The starting design was a 79-residue helical minibinder against thioredoxin domain-containing protein 17 from zebrafish (Danio rerio). All structures and outcomes below were computed with a structure prediction model, not measured, and real binding may differ.

Starting design: SRAYRYFKEAPRRFKYMLAMTRRERERFLRMLRRAYALLKADIRMYKRAGDRRRYLRYKRRKHIVWRQEIAVVYELQNQ

Target: MSKYEEVAVHGYEEFCKAVSDRKGKEIFAYFSGDKDEHGKSWCPDCVKAEPVVRAELPHLPEGTVFIYCQVGDRPYWKDSNNDFKKTLKLTGVPTLLRYGTPQKLVEEECFKADLVRMMFTED

Computed backbone of the complex, before any changes:
């Protein structure tokens, strides 16, 4: 099994700090709508995608970082001027991306296991 | 190079990807993966040579092929 570091963050500022603390590392980031008190995201696609993404995490190259980012509540996400849309150009949740590159999976792509594996293994 | 030839051919075949049979899509995916591997080798070569213009151009080409692989795999999983 690959050894990778997992970091859980809430919101854009925590995400940016997690990235800046890991300069020089290969970073994969997963962006999900916030979970409620029962651990369920307000985003149905995020609920479907999370177990698929987690099942593929062992395929991450050794020494990579996986950032699990809750982006905010639904009103925040629906604001077209939120920080994730402005700076990272995210178009939807869930999004799984290789930070610093144009490689990303968006929405229903994130619950296709073969695509997630390709994201983690093809550089 | 062979990588460039595959890269030029891929968009033509991708245009008809939705009309392909499963077996044709699998064959096309193998071609895309071969193109991807050849582009990786070219990128390493241009990086070692310090040829930044070709390095960046070939990284873009590799990304285009990667997106085509994603689309083909997506369709194969929907079968």

The binder's third helix made most of the interface. Its W66, I70, V73 and Y74 lay along a surface that included the target's nonpolar L105, L115, M118 and M119. From the second helix, R33 and K40 formed salt bridges with target E122 and D123, respectively. This design was the first lead, and each variant was built on the current lead and compared with it.

The first variant was R33L/Y36R/Y74A, written here as R33->L/Y36->R/Y74->A. Binder R33 had paired with target E122, Y36 had grazed target Q103, E122 and D123, and Y74 had rested on target E108, K112 and L115. Predicted target engagement fell sharply relative to the current lead. No reliable binding arrangement emerged, so the contacts could not show which replacement was responsible.

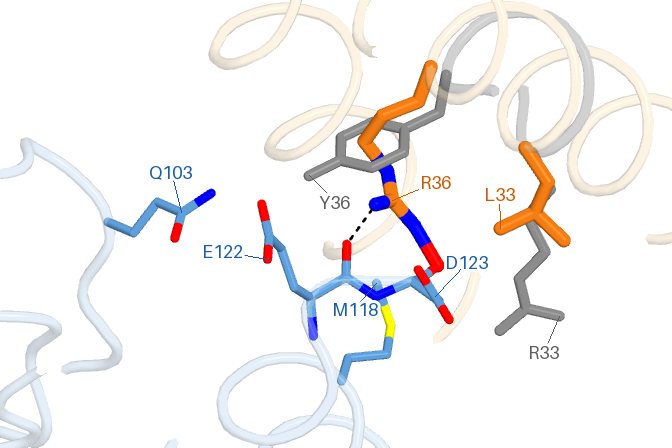
Binder Y36->R and R33->L near target Q103, M118, E122 and D123, with old side chains gray, new ones orange and target residues blue. The close-ups each come from a single predicted structure, whose polar contacts are dashed; the description keeps to bonds found in a majority of the models.

In E69->K/I70->V, both replacements lay in the third helix. E69 had touched target M118 while sitting near the like-charged E122, and I70 had contacted target L105, L115 and M118. This variant was predicted to bind far better and became the current lead. K69 kept the M118 contact and formed a salt bridge with E122, while V70 kept the isoleucine's partners. Binder W66, Y74 and Q77 also reached target K104, E109 and K112, respectively. Turning repulsion into attraction is a plausible explanation, although the smaller valine may have contributed.

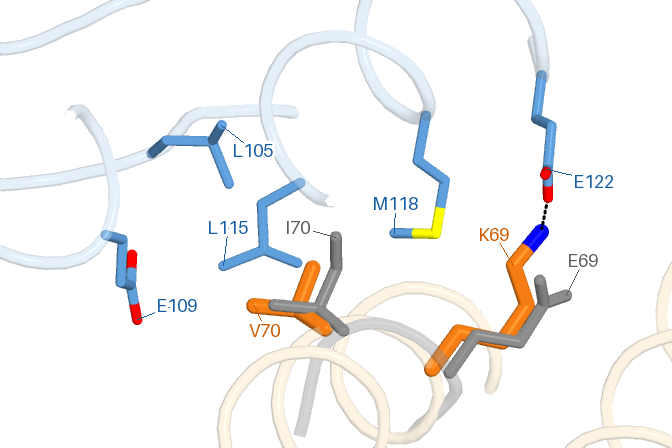
Binder I70->V and E69->K with target L105, E109, L115, M118 and E122.

Next came Y36->R/H63->M/W66->Y. In the lead, Y36 hydrogen-bonded to target Q103 and touched D123, H63 met target P102, and W66 spanned target Q103, K104, M118 and M119. The replacements appeared to leave modelled affinity much lower. R36 formed a salt bridge with D123 and M63 still met P102, but Y66 reached only Q103, and binder K62, V70 and Y74 also lost contacts. The smaller ring may have covered too little surface, though its effect was not isolated.

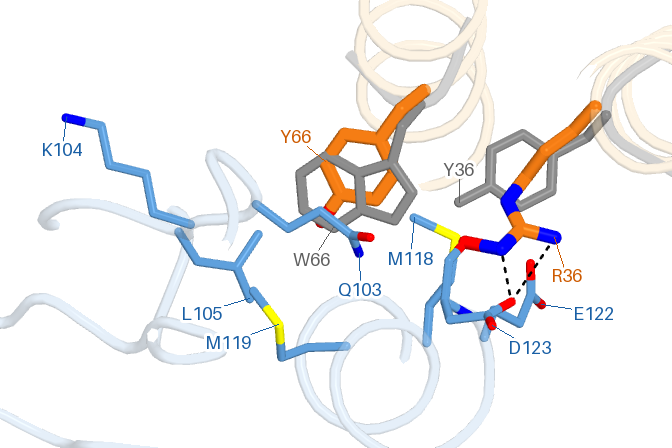
Binder W66->Y and Y36->R with target Q103, K104, L105, M118, M119, E122 and D123.

R33->Y/V73->Y/N78->W introduced aromatic side chains where R33 had paired with target E122, V73 had touched target D114 and L115, and N78 had hydrogen-bonded to target K112. Computed engagement was greatly reduced, and the binder could not be placed with confidence. Crowding by the larger rings was possible, but there were no contacts to confirm it.

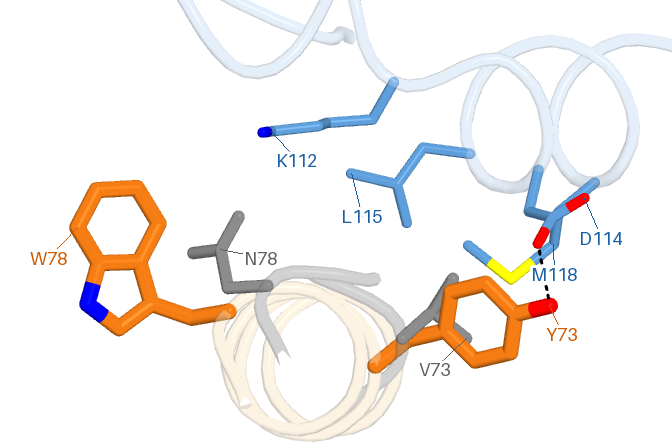
Binder V73->Y and N78->W beside target K112, D114, L115 and M118.

K69->V replaced only the lysine that lay against target M118 and paired with E122. This variant was expected to bind far worse, and it yielded no dependable complex. Valine is short and uncharged, which suggests that the lysine's reach, its charge or both mattered.

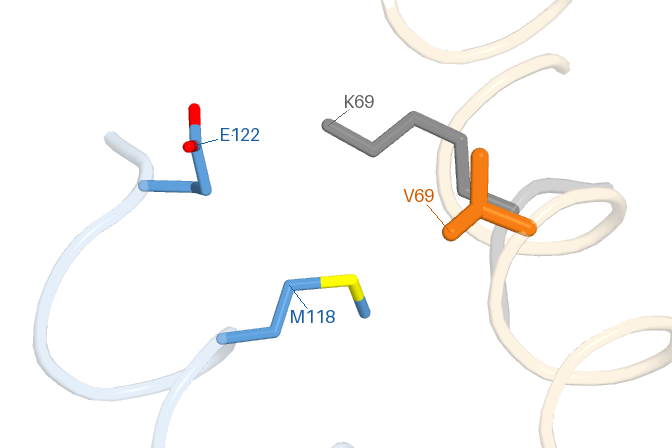
Binder K69->V beside target M118 and E122.

H63->V changed the third-helix residue resting on target P102. It seemed to leave predicted affinity about where it was, and the lead kept histidine. Valine still touched P102, although binder W66 lost contact with target K104. Packing against this proline apparently did not require a ring.

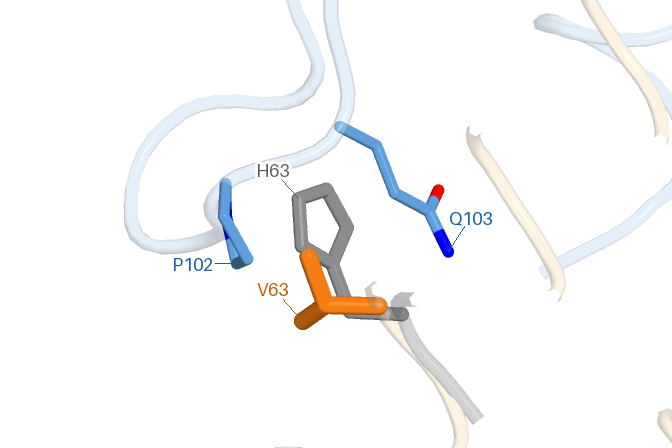
Binder H63->V beside target P102 and Q103.

In R2->I/W66->R/Y74->L, the binder's loop residue R2 had no lasting partner, whereas W66 had covered target Q103, K104, M118 and M119, and Y74 had covered target E108, E109, K112 and L115. Modelled engagement dropped far below that of the current lead, with no trustworthy placement of the binder. Removing both broad aromatic surfaces was a likely cause, but the replacements could not be judged separately.

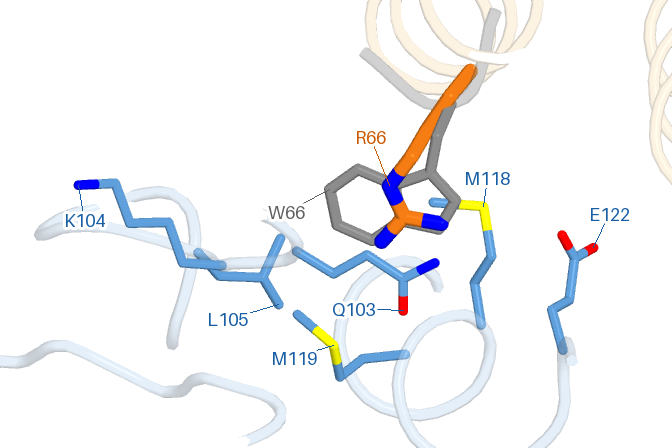
Binder W66->R with target Q103, K104, L105, M118, M119 and E122.

Q77->S shortened a side chain near the end of the third helix, where glutamine had touched target K112 and D114 and hydrogen-bonded to the backbone of A113 and D114. The variant was predicted to bind better and became the current lead. Serine retained only the K112 contact, so the contacts did not explain the gain. A small residue may simply have been easier to accommodate at this edge.

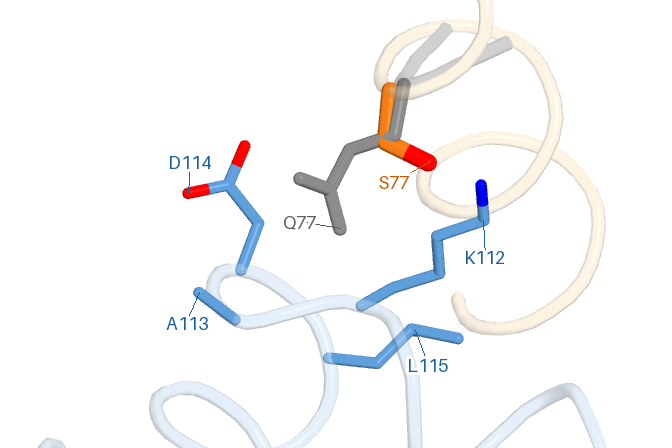
Binder Q77->S beside target K112, A113, D114 and L115.

R67->K/K69->N/V73->L also altered the third helix. R67 had formed a salt bridge with target E109 and a hydrogen bond to the backbone of target K104. K69 had met target M118 and E122, and V73 had met target D114 and L115. Computed affinity appeared to end up far lower. K67 made no persistent contact, N69 kept only M118, and binder R33 lost its bridge to E122. L73 added M118 and binder R2 paired with target E107 and E108, but these gains probably could not offset the lost salt bridges.

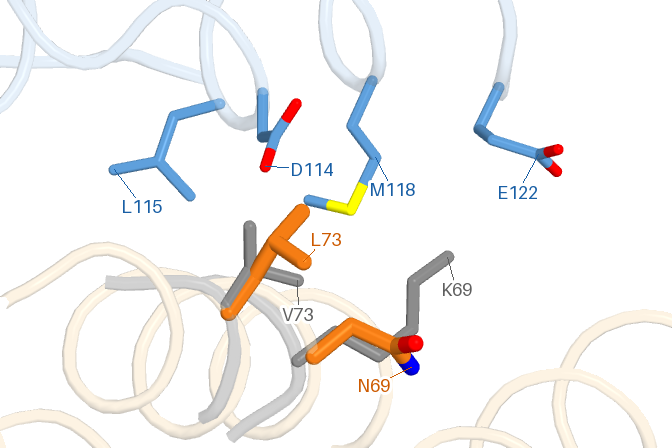
Binder V73->L and K69->N with target D114, L115, M118 and E122.

P11->V/R13->E changed first-helix residues that had no sustained contact with the target. Predicted engagement was comparable to that of the current lead, which was retained. The new residues made no steady contact either, presumably explaining why even a charge reversal mattered little.

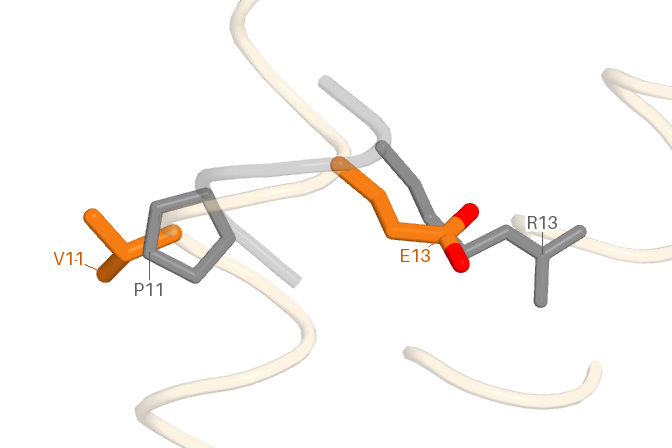
Binder P11->V and R13->E, with no target residue near enough to draw.

Y74->F removed the hydroxyl from the ring lying against target E108, E109, K112 and L115. This variant was expected to bind about equally well and was not carried forward. Phenylalanine kept all those partners, suggesting that the ring did most of the work.

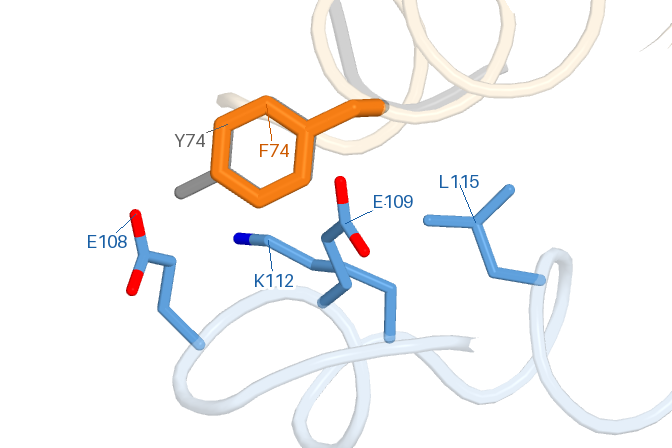
Binder Y74->F with target E108, E109, K112 and L115.

W66->T/V70->F shrank one side chain and enlarged another a helical turn away. W66 had touched target Q103, K104, M118 and M119, and V70 had touched target L105, L115 and M118. The pair seemed to leave modelled affinity much lower. T66 kept only Q103, while F70 extended to Q103 and M119. Among other shifts, binder K62 lost its hydrogen bond to the backbone of target D123, and Y74 lost target E108. A ring at position 70 apparently could not stand in for the tryptophan.

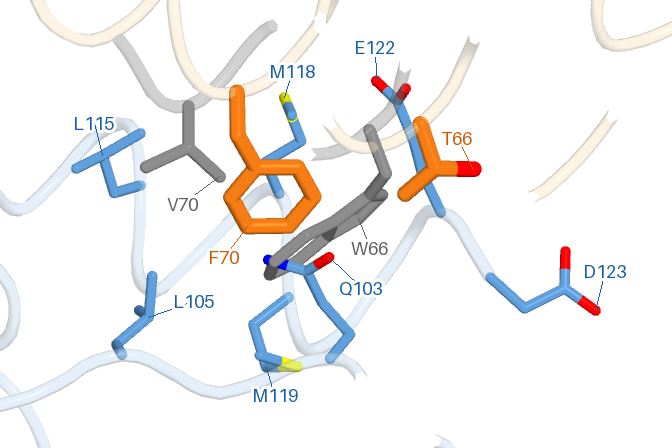
Binder V70->F and W66->T with target Q103, L105, L115, M118, M119, E122 and D123.

In M31->F/R44->A/V73->I, second-helix M31 and R44 had no regular target partners, while V73 had touched target D114 and L115. Predicted engagement improved slightly, making this the current lead. I73 additionally reached target M118, F31 and A44 made no steady contacts, and binder R33 lost its bridge to target E122. Extra nonpolar packing may have helped, but indirect effects of the other replacements could not be excluded.

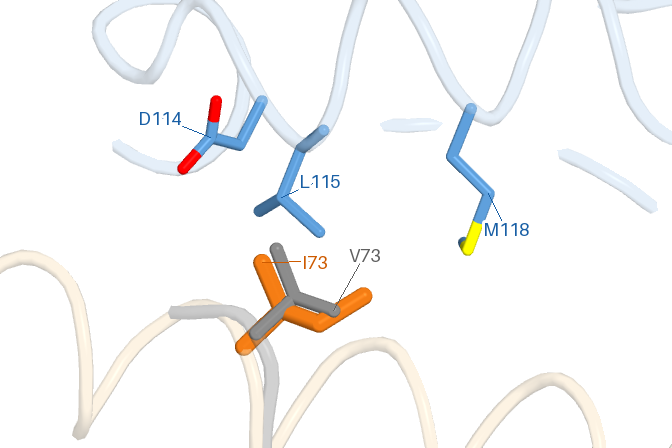
Binder V73->I beside target D114, L115 and M118.

K69->W put a large ring in place of the lysine that contacted target M118 and paired with E122. The variant was predicted to bind worse. Tryptophan touched both residues without a salt bridge. Binder V70 gained contact with M118, but W66, I73 and S77 lost target K104, M118 and K112, respectively. Together with the valine result, this suggested that nonpolar contact was a poor substitute for positive charge here.

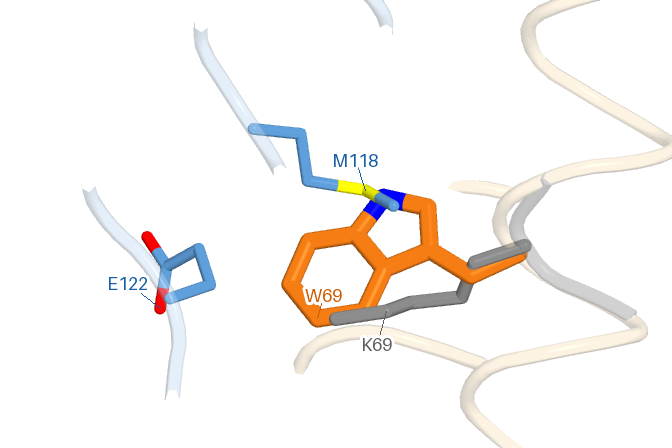
Binder K69->W beside target M118 and E122.

A35->V/N78->S changed a second-helix alanine with no stable target contact and the asparagine that hydrogen-bonded to target K112. Computed affinity appeared essentially unchanged, and the lead stayed as it was. V35 found no steady partner, S78 kept the hydrogen bond, and binder R33 regained its bridge to target E122. Either small polar residue seemed to suit position 78.

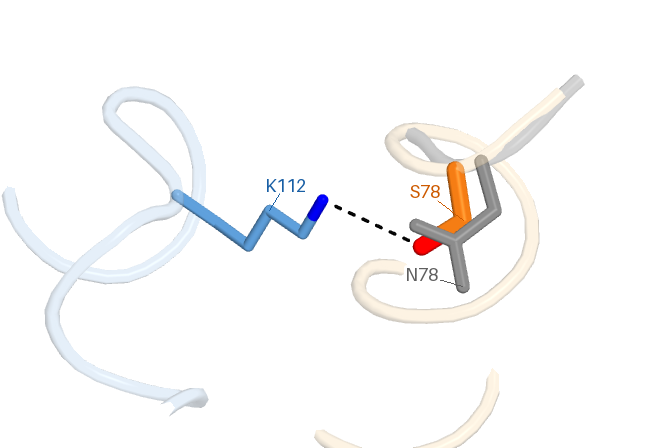
Binder N78->S beside target K112.

The best design overall carried M31->F/R44->A/E69->K/I70->V/V73->I/Q77->S. It was predicted to bind far better than the start, with a confidently modelled interface.

Final design: SRAYRYFKEAPRRFKYMLAMTRRERERFLRFLRRAYALLKADIAMYKRAGDRRRYLRYKRRKHIVWRQKVAVIYELSNQ

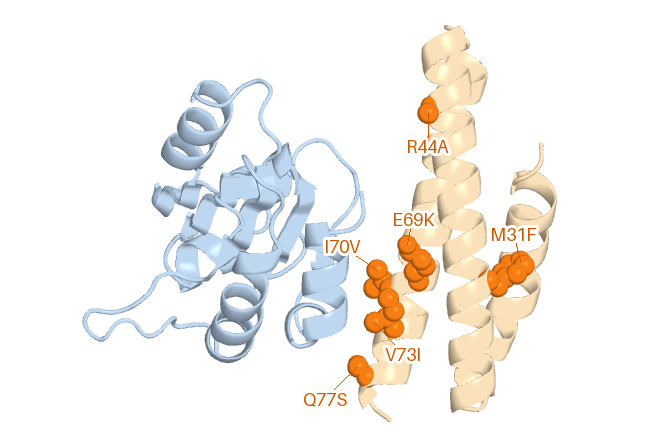
The whole final complex, with the target pale blue, the binder pale orange and side chains that differ from the start as orange spheres.

For this target, the predictions favored a helix that covered the nonpolar patch of L105, L115, M118 and M119 and offered positive charge to the surrounding acids. On the binder, that meant tryptophan at 66, aliphatic residues such as V70 and I73, and tyrosine or phenylalanine at 74. Lysine at 69, facing target E122, was the best-supported charge preference, with binder R67 and K40 pairing with target E109 and D123. Serine was preferred to glutamine at 77, while 78 accepted asparagine or serine and 63 accepted histidine or valine. The predictions argued against an acidic or neutral residue at 69. Less certainly, since those replacements came in combinations, they also disfavored giving up W66, R67 or the ring at 74, and placing bulky aromatics at 70, 73 or 78.